Biochemist: How does a nanobody grip a site where charged and amide side chains surround a few hydrocarbon ones, on helices and loops? The target is organic hydroperoxide resistance protein: MKPLYTAEVVAQGGRSGNVKSQDGNLNLQLSVPESMGGDGAAGTNPEQLFAAAYGPCFLGALESVAKKENIDLNNPRIIVKASFNEDGDEFAISAGLNVIDESVEDEVLIQLVKKTHQVCPYSKAIKGNIDVTLTANKLEVEA

The starting nanobody is: EVQLVESGGGVVQPGGSLRLSCVASRISVRLRSMAWYRQTPGNQRDWLATIMLELEPVYADSVKGRFTVSRDNAKNTVYLQMNSLRPEDTALYYCRDLKYGYWGQGTLVTVSS

Structural biologist: It has to cover the hydrocarbon while giving polar groups partners to replace water. Every structure and outcome here is a prediction, with no measured affinity behind it. Numbering is sequential along each chain, not by an antibody scheme.

Initially, the binder's CDR2 lies across target Glu69 and the helix bearing Val108, Gln111, Leu112 and Lys115. CDR1 and CDR3 meet the target's Asn70–Asp72 loop, while framework Tyr37 and Trp47 meet target Glu105. Edits are always to the binder, made on the best design so far, the template.

Biochemist: Up, down or flat: what does Tyr59Glu in CDR2 do to binding?

Structural biologist: Sharply down, in the prediction. Tyr59 only grazes target Glu107, yet the variant has no reliable binding mode. Added negative charge or disturbed binder structure could be responsible; the contacts don't say.

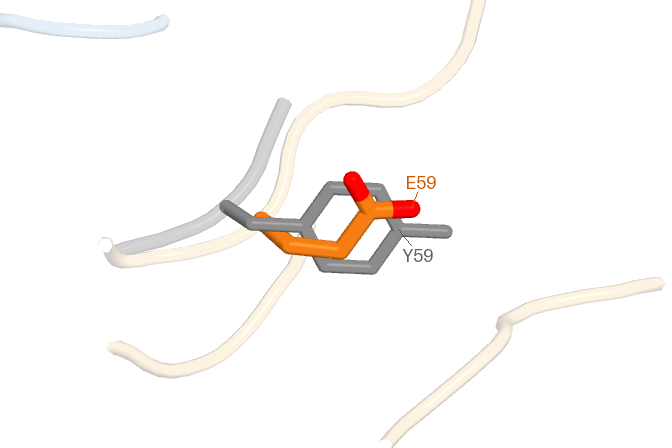
Tyr59Glu, with no target residue near enough to draw; close-ups show old side chains gray, new ones orange and target residues blue. The close-ups each come from a single predicted structure, whose polar contacts are dashed; the discussion ignores those that don't recur across predictions.

Biochemist: Is Arg32Val + Val58Ile + Tyr59Phe favourable?

Structural biologist: No, it is predicted to be unfavourable. Val32 in CDR1 skims target Asn70 as arginine does, Ile58 keeps valine's partners, and Phe59 makes no lasting contact. Binder Glu54 gains target Lys68, but binder Met52 loses target Gln111 and Leu112, and binder Leu55 also loses Gln111. CDR2 may sit less snugly, though no single edit can be blamed.

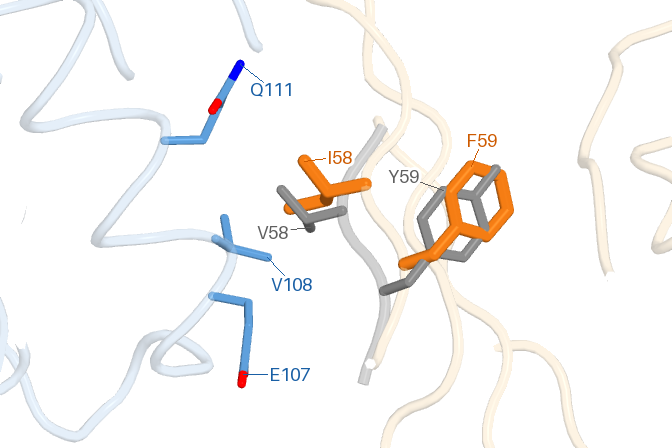
Val58Ile and Tyr59Phe with target Glu107, Val108 and Gln111.

Biochemist: What happens with Arg32Asn?

Structural biologist: Predicted binding increases, and this becomes the template. Arginine's glancing contact with target Asn70 gives way to a hydrogen bond. Amides both donate and accept, which plausibly makes them good partners for each other.

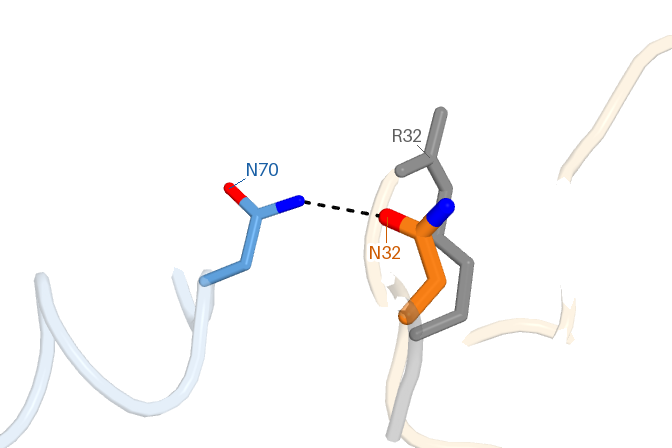
Arg32Asn with target Asn70.

Biochemist: Which way does Leu55Met move binding?

Structural biologist: Down, as modelled. Methionine keeps leucine's contacts with target Glu69, Gln111, Leu112 and Lys115. However, binder Met52 loses Gln111 and Leu112, and binder Glu56 loses its backbone hydrogen bond to Gln111. Leucine's branched shape may seat its neighbours better.

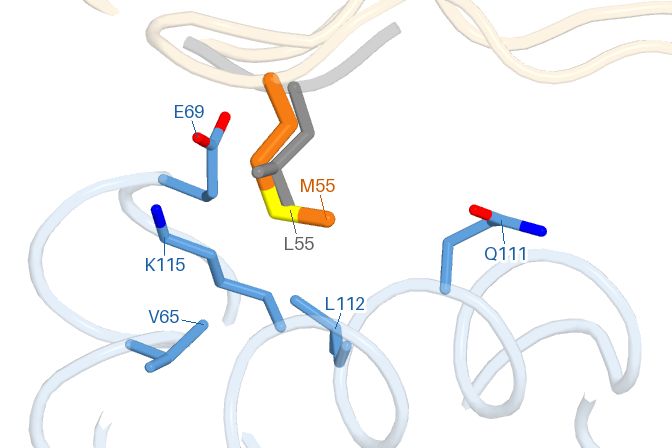
Leu55Met with target Glu69, Gln111, Leu112 and Lys115.

Biochemist: Does Thr50Ser + Leu53Phe, both in CDR2, help?

Structural biologist: No, it is computed to be strongly unfavourable, with no dependable pose. In the template, Thr50 rests against target Val108 and Leu53 against target Glu69. Losing threonine's methyl, adding a bulky ring, or both could unseat the loop.

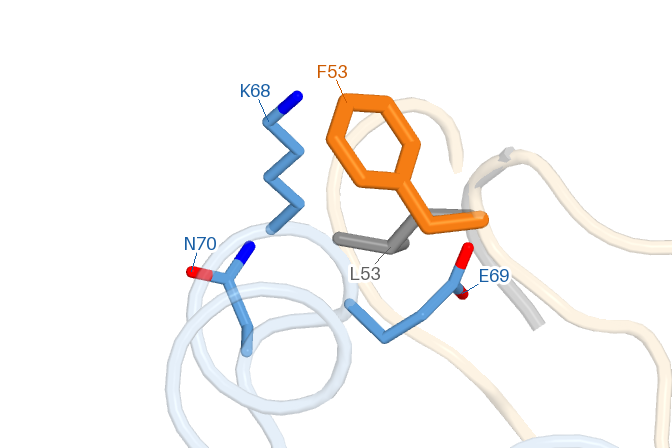
Leu53Phe with target Lys68, Glu69 and Asn70.

Biochemist: What follows from Thr50Asp + Lys99Thr?

Structural biologist: Predicted binding decreases steeply, and the placement becomes uncertain. Aspartate brings charge to a position facing hydrophobic target Val108. Threonine cannot reproduce the salt bridge from CDR3's Lys99 to target Asp72. Either could be costly.

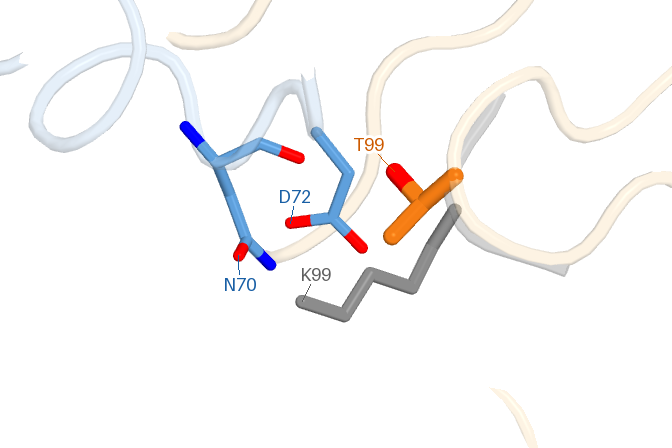
Lys99Thr with target Asn70 and Asp72, the variant laid onto the earlier design's pose.

Biochemist: Up, down or flat for Glu54Arg in CDR2?

Structural biologist: Flat in the prediction, so the template stands. Arginine removes a like-charge encounter with target Glu69 and keeps the backbone hydrogen bond to it. But it lies against target Lys68, another positive residue, perhaps cancelling any benefit.

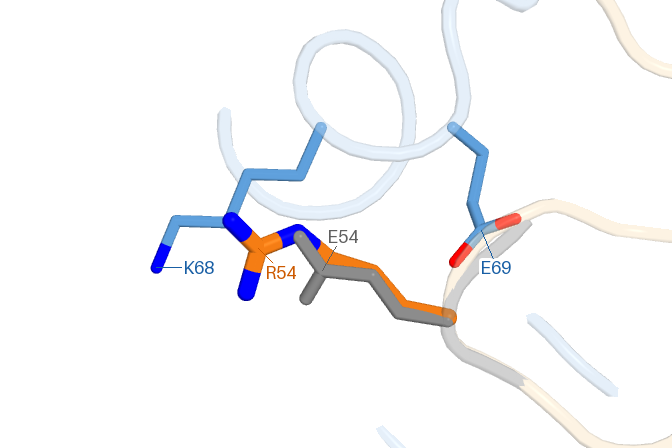
Glu54Arg with target Lys68 and Glu69.

Biochemist: Is Leu31Ser + Leu53Ile + Leu98Phe a favourable change?

Structural biologist: It is predicted to be neutral and isn't kept. Ser31 and Ile53 preserve backbone hydrogen bonds to target Asn70 and Glu69 respectively, which need no particular side chain. In CDR3, Leu98 hardly reaches target Ile71, whereas Phe98 packs against Ile71, Val104 and Val108. The extra contact brings this combination no net gain.

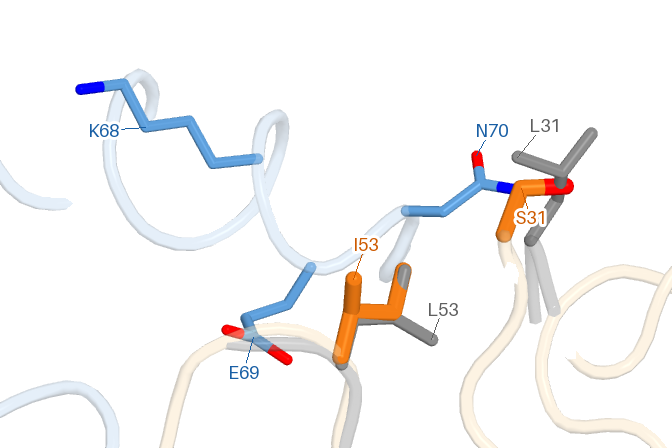
Leu53Ile and Leu31Ser with target Lys68, Glu69 and Asn70.

Biochemist: What does Leu55Gly do?

Structural biologist: Modelled binding decreases greatly, with no convincing pose. Glycine removes the side chain spanning target Glu69, Gln111, Leu112 and Lys115, and probably loosens CDR2 as well.

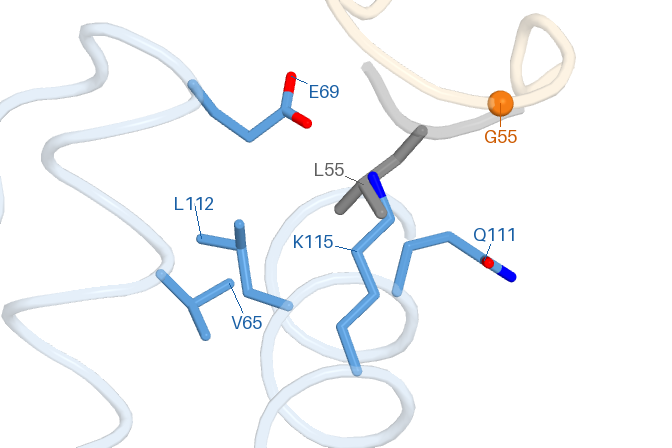
Leu55Gly with target Glu69, Gln111, Leu112 and Lys115.

Biochemist: Which direction for Leu53Arg + Leu55Arg?

Structural biologist: Far down, by prediction, and the binder finds no trustworthy placement. Both leucines contact target Glu69, which might seem to invite arginine. But target Lys68 and Lys115 are nearby, and charged groups probably substitute poorly for compact hydrocarbon here.

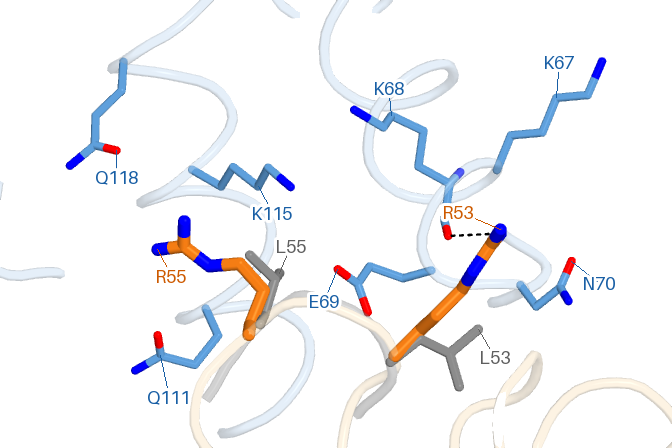
Leu53Arg and Leu55Arg with target Lys68, Glu69, Gln111 and Lys115.

Biochemist: Does Leu31His + Asn32Gln in CDR1 favour binding?

Structural biologist: Yes, in the prediction, and it is the new template. Both positions keep their hydrogen bonds to target Asn70, His31 through its backbone. Glutamine's longer reach might improve the geometry, but the unchanged contacts neither explain the gain nor assign it to one edit.

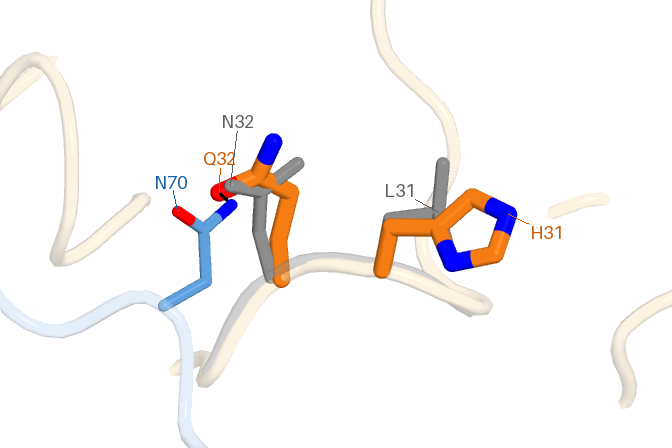
Leu31His and Asn32Gln with target Asn70.

Biochemist: What happens with Met52Phe in CDR2?

Structural biologist: Computed binding increases, and the edit is carried forward. Methionine touches target Glu69, Gln111 and Leu112; phenylalanine exchanges Leu112 for Ile71 and Val108, while binder Val58 loses Val108. The rigid ring seems to bridge hydrophobic groups from the target's loop and helix.

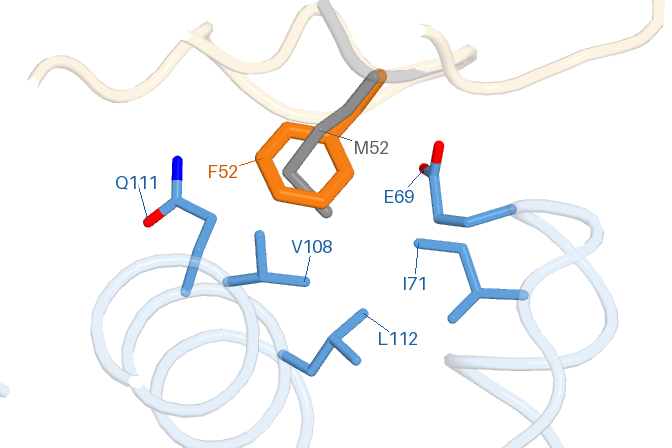
Met52Phe with target Glu69, Ile71, Val108, Gln111 and Leu112.

Biochemist: Up, down or flat with Leu55Phe?

Structural biologist: A long way down, as modelled. The ring adds target Leu112, and binder Ser33 gains a hydrogen bond to target Glu69. But position 55 loses its backbone bond to Glu69, binder Glu56 loses its bond to target Gln111, and binder Val58 leaves target Glu107. With methionine and glycine also faring worse, this position appears to need leucine's shape as well as hydrophobicity.

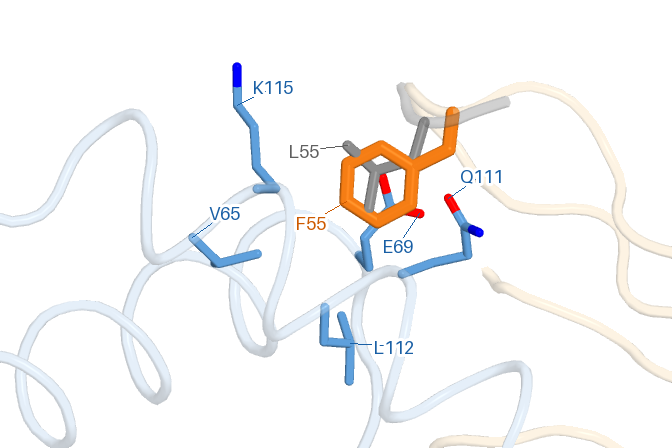
Leu55Phe with target Glu69, Gln111, Leu112 and Lys115.

Biochemist: Is Lys99Arg favourable?

Structural biologist: No, the prediction is unfavourable. Arginine hydrogen-bonds to target Asn70, and binder Ser33 gains a bond to target Glu69, but lysine's packing and salt bridge with target Asp72 disappear. The charge is conserved, so its placement probably matters.

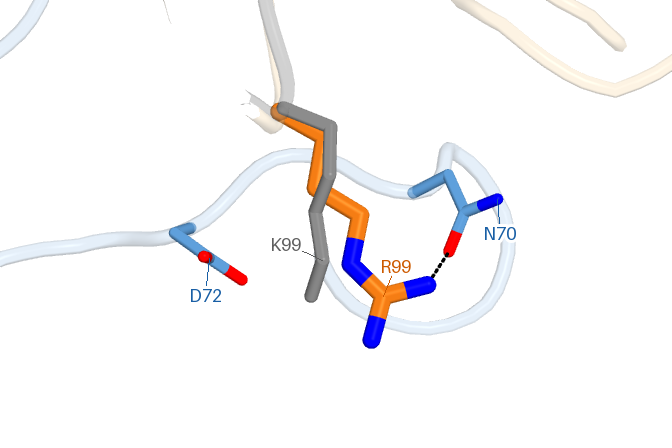
Lys99Arg with target Asn70 and Asp72.

Biochemist: What becomes of binding with Val29Ile in CDR1?

Structural biologist: It is expected to stay put, and the template is unchanged. Neither residue makes sustained contact with the target, so the extra carbon has no evident partner there.

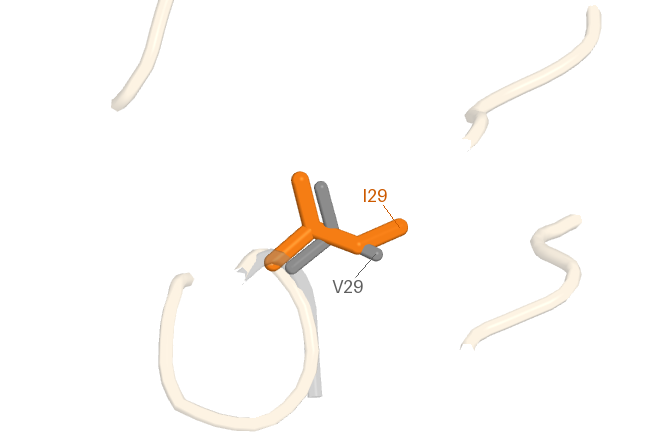
Val29Ile, with no target residue near enough to draw.

Biochemist: Which way for its neighbour, Ser28Asp?

Structural biologist: Flat by prediction, and not retained. Neither serine nor aspartate engages the target, so the added charge presumably stays in water.

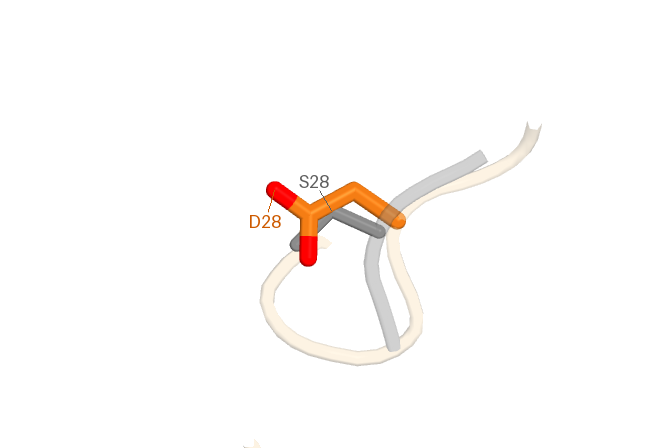
Ser28Asp, with no target residue near enough to draw.

Biochemist: Does Glu54Asn + Leu98Ile + Gly101Asp help?

Structural biologist: Yes, it is predicted to be favourable and becomes the template. Asn54 removes the like-charge pairing with target Glu69, keeps its backbone bond there, and adds packing and another hydrogen bond. It also bonds to target Lys68's backbone. Ile98 eases away from target Ile71, and Asp101, like glycine, has no steady partner. Binder Val58 regains target Val108, while binder Leu55 loses its backbone bond to Glu69. Asn54 is a plausible contributor, but no variant isolates it.

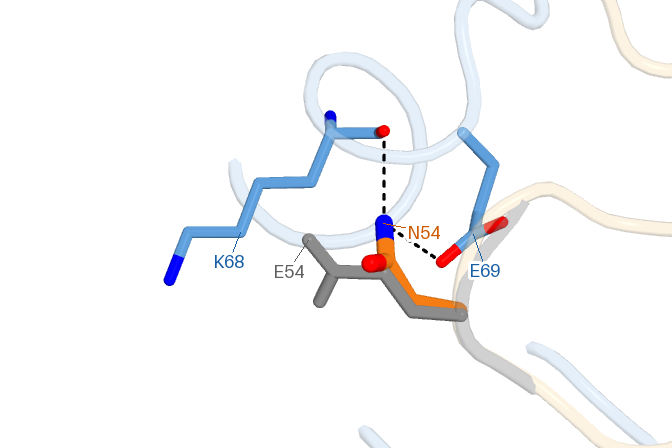
Glu54Asn with target Lys68 and Glu69.

Biochemist: Which design is best overall?

Structural biologist: That one, with a confidently modelled interface and far better predicted binding than the start. It carries Leu31His + Arg32Gln + Met52Phe + Glu54Asn + Leu98Ile + Gly101Asp: EVQLVESGGGVVQPGGSLRLSCVASRISVRHQSMAWYRQTPGNQRDWLATIFLNLEPVYADSVKGRFTVSRDNAKNTVYLQMNSLRPEDTALYYCRDIKYDYWGQGTLVTVSS

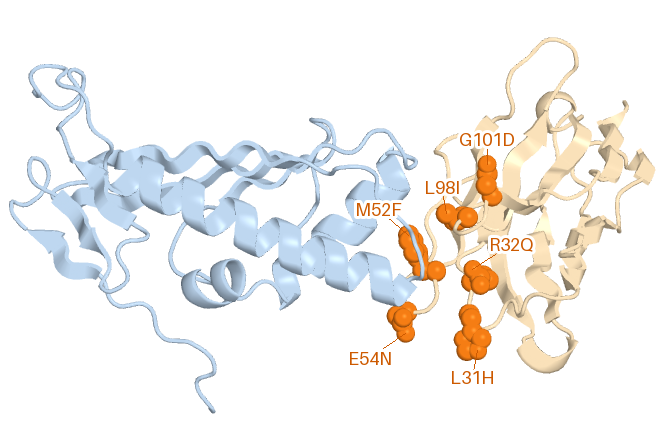
The final complex, with target pale blue, binder pale orange and side chains differing from the start as orange spheres.

Biochemist: So what does this target want from a binder?

Structural biologist: The predictions favour a closely fitted CDR2: phenylalanine at 52 against target Ile71 and Val108, leucine at 55, and a branched aliphatic residue at 53, with Thr50 and Val58 covering Val108. Around that core, they favour an amide at 32 for target Asn70, lysine at 99 for target Asp72, and possibly asparagine at 54 for target Lys68 and Glu69. Binder Ser33, Tyr37, Trp47 and the backbone of Glu56 supply supporting contacts, while edits at 28 and 29 make little difference.

They argue against glycine, methionine or phenylalanine at 55, arginine at 99 and glutamate at 59. Paired arginines at 53 and 55, and both combinations replacing Thr50, are also best avoided.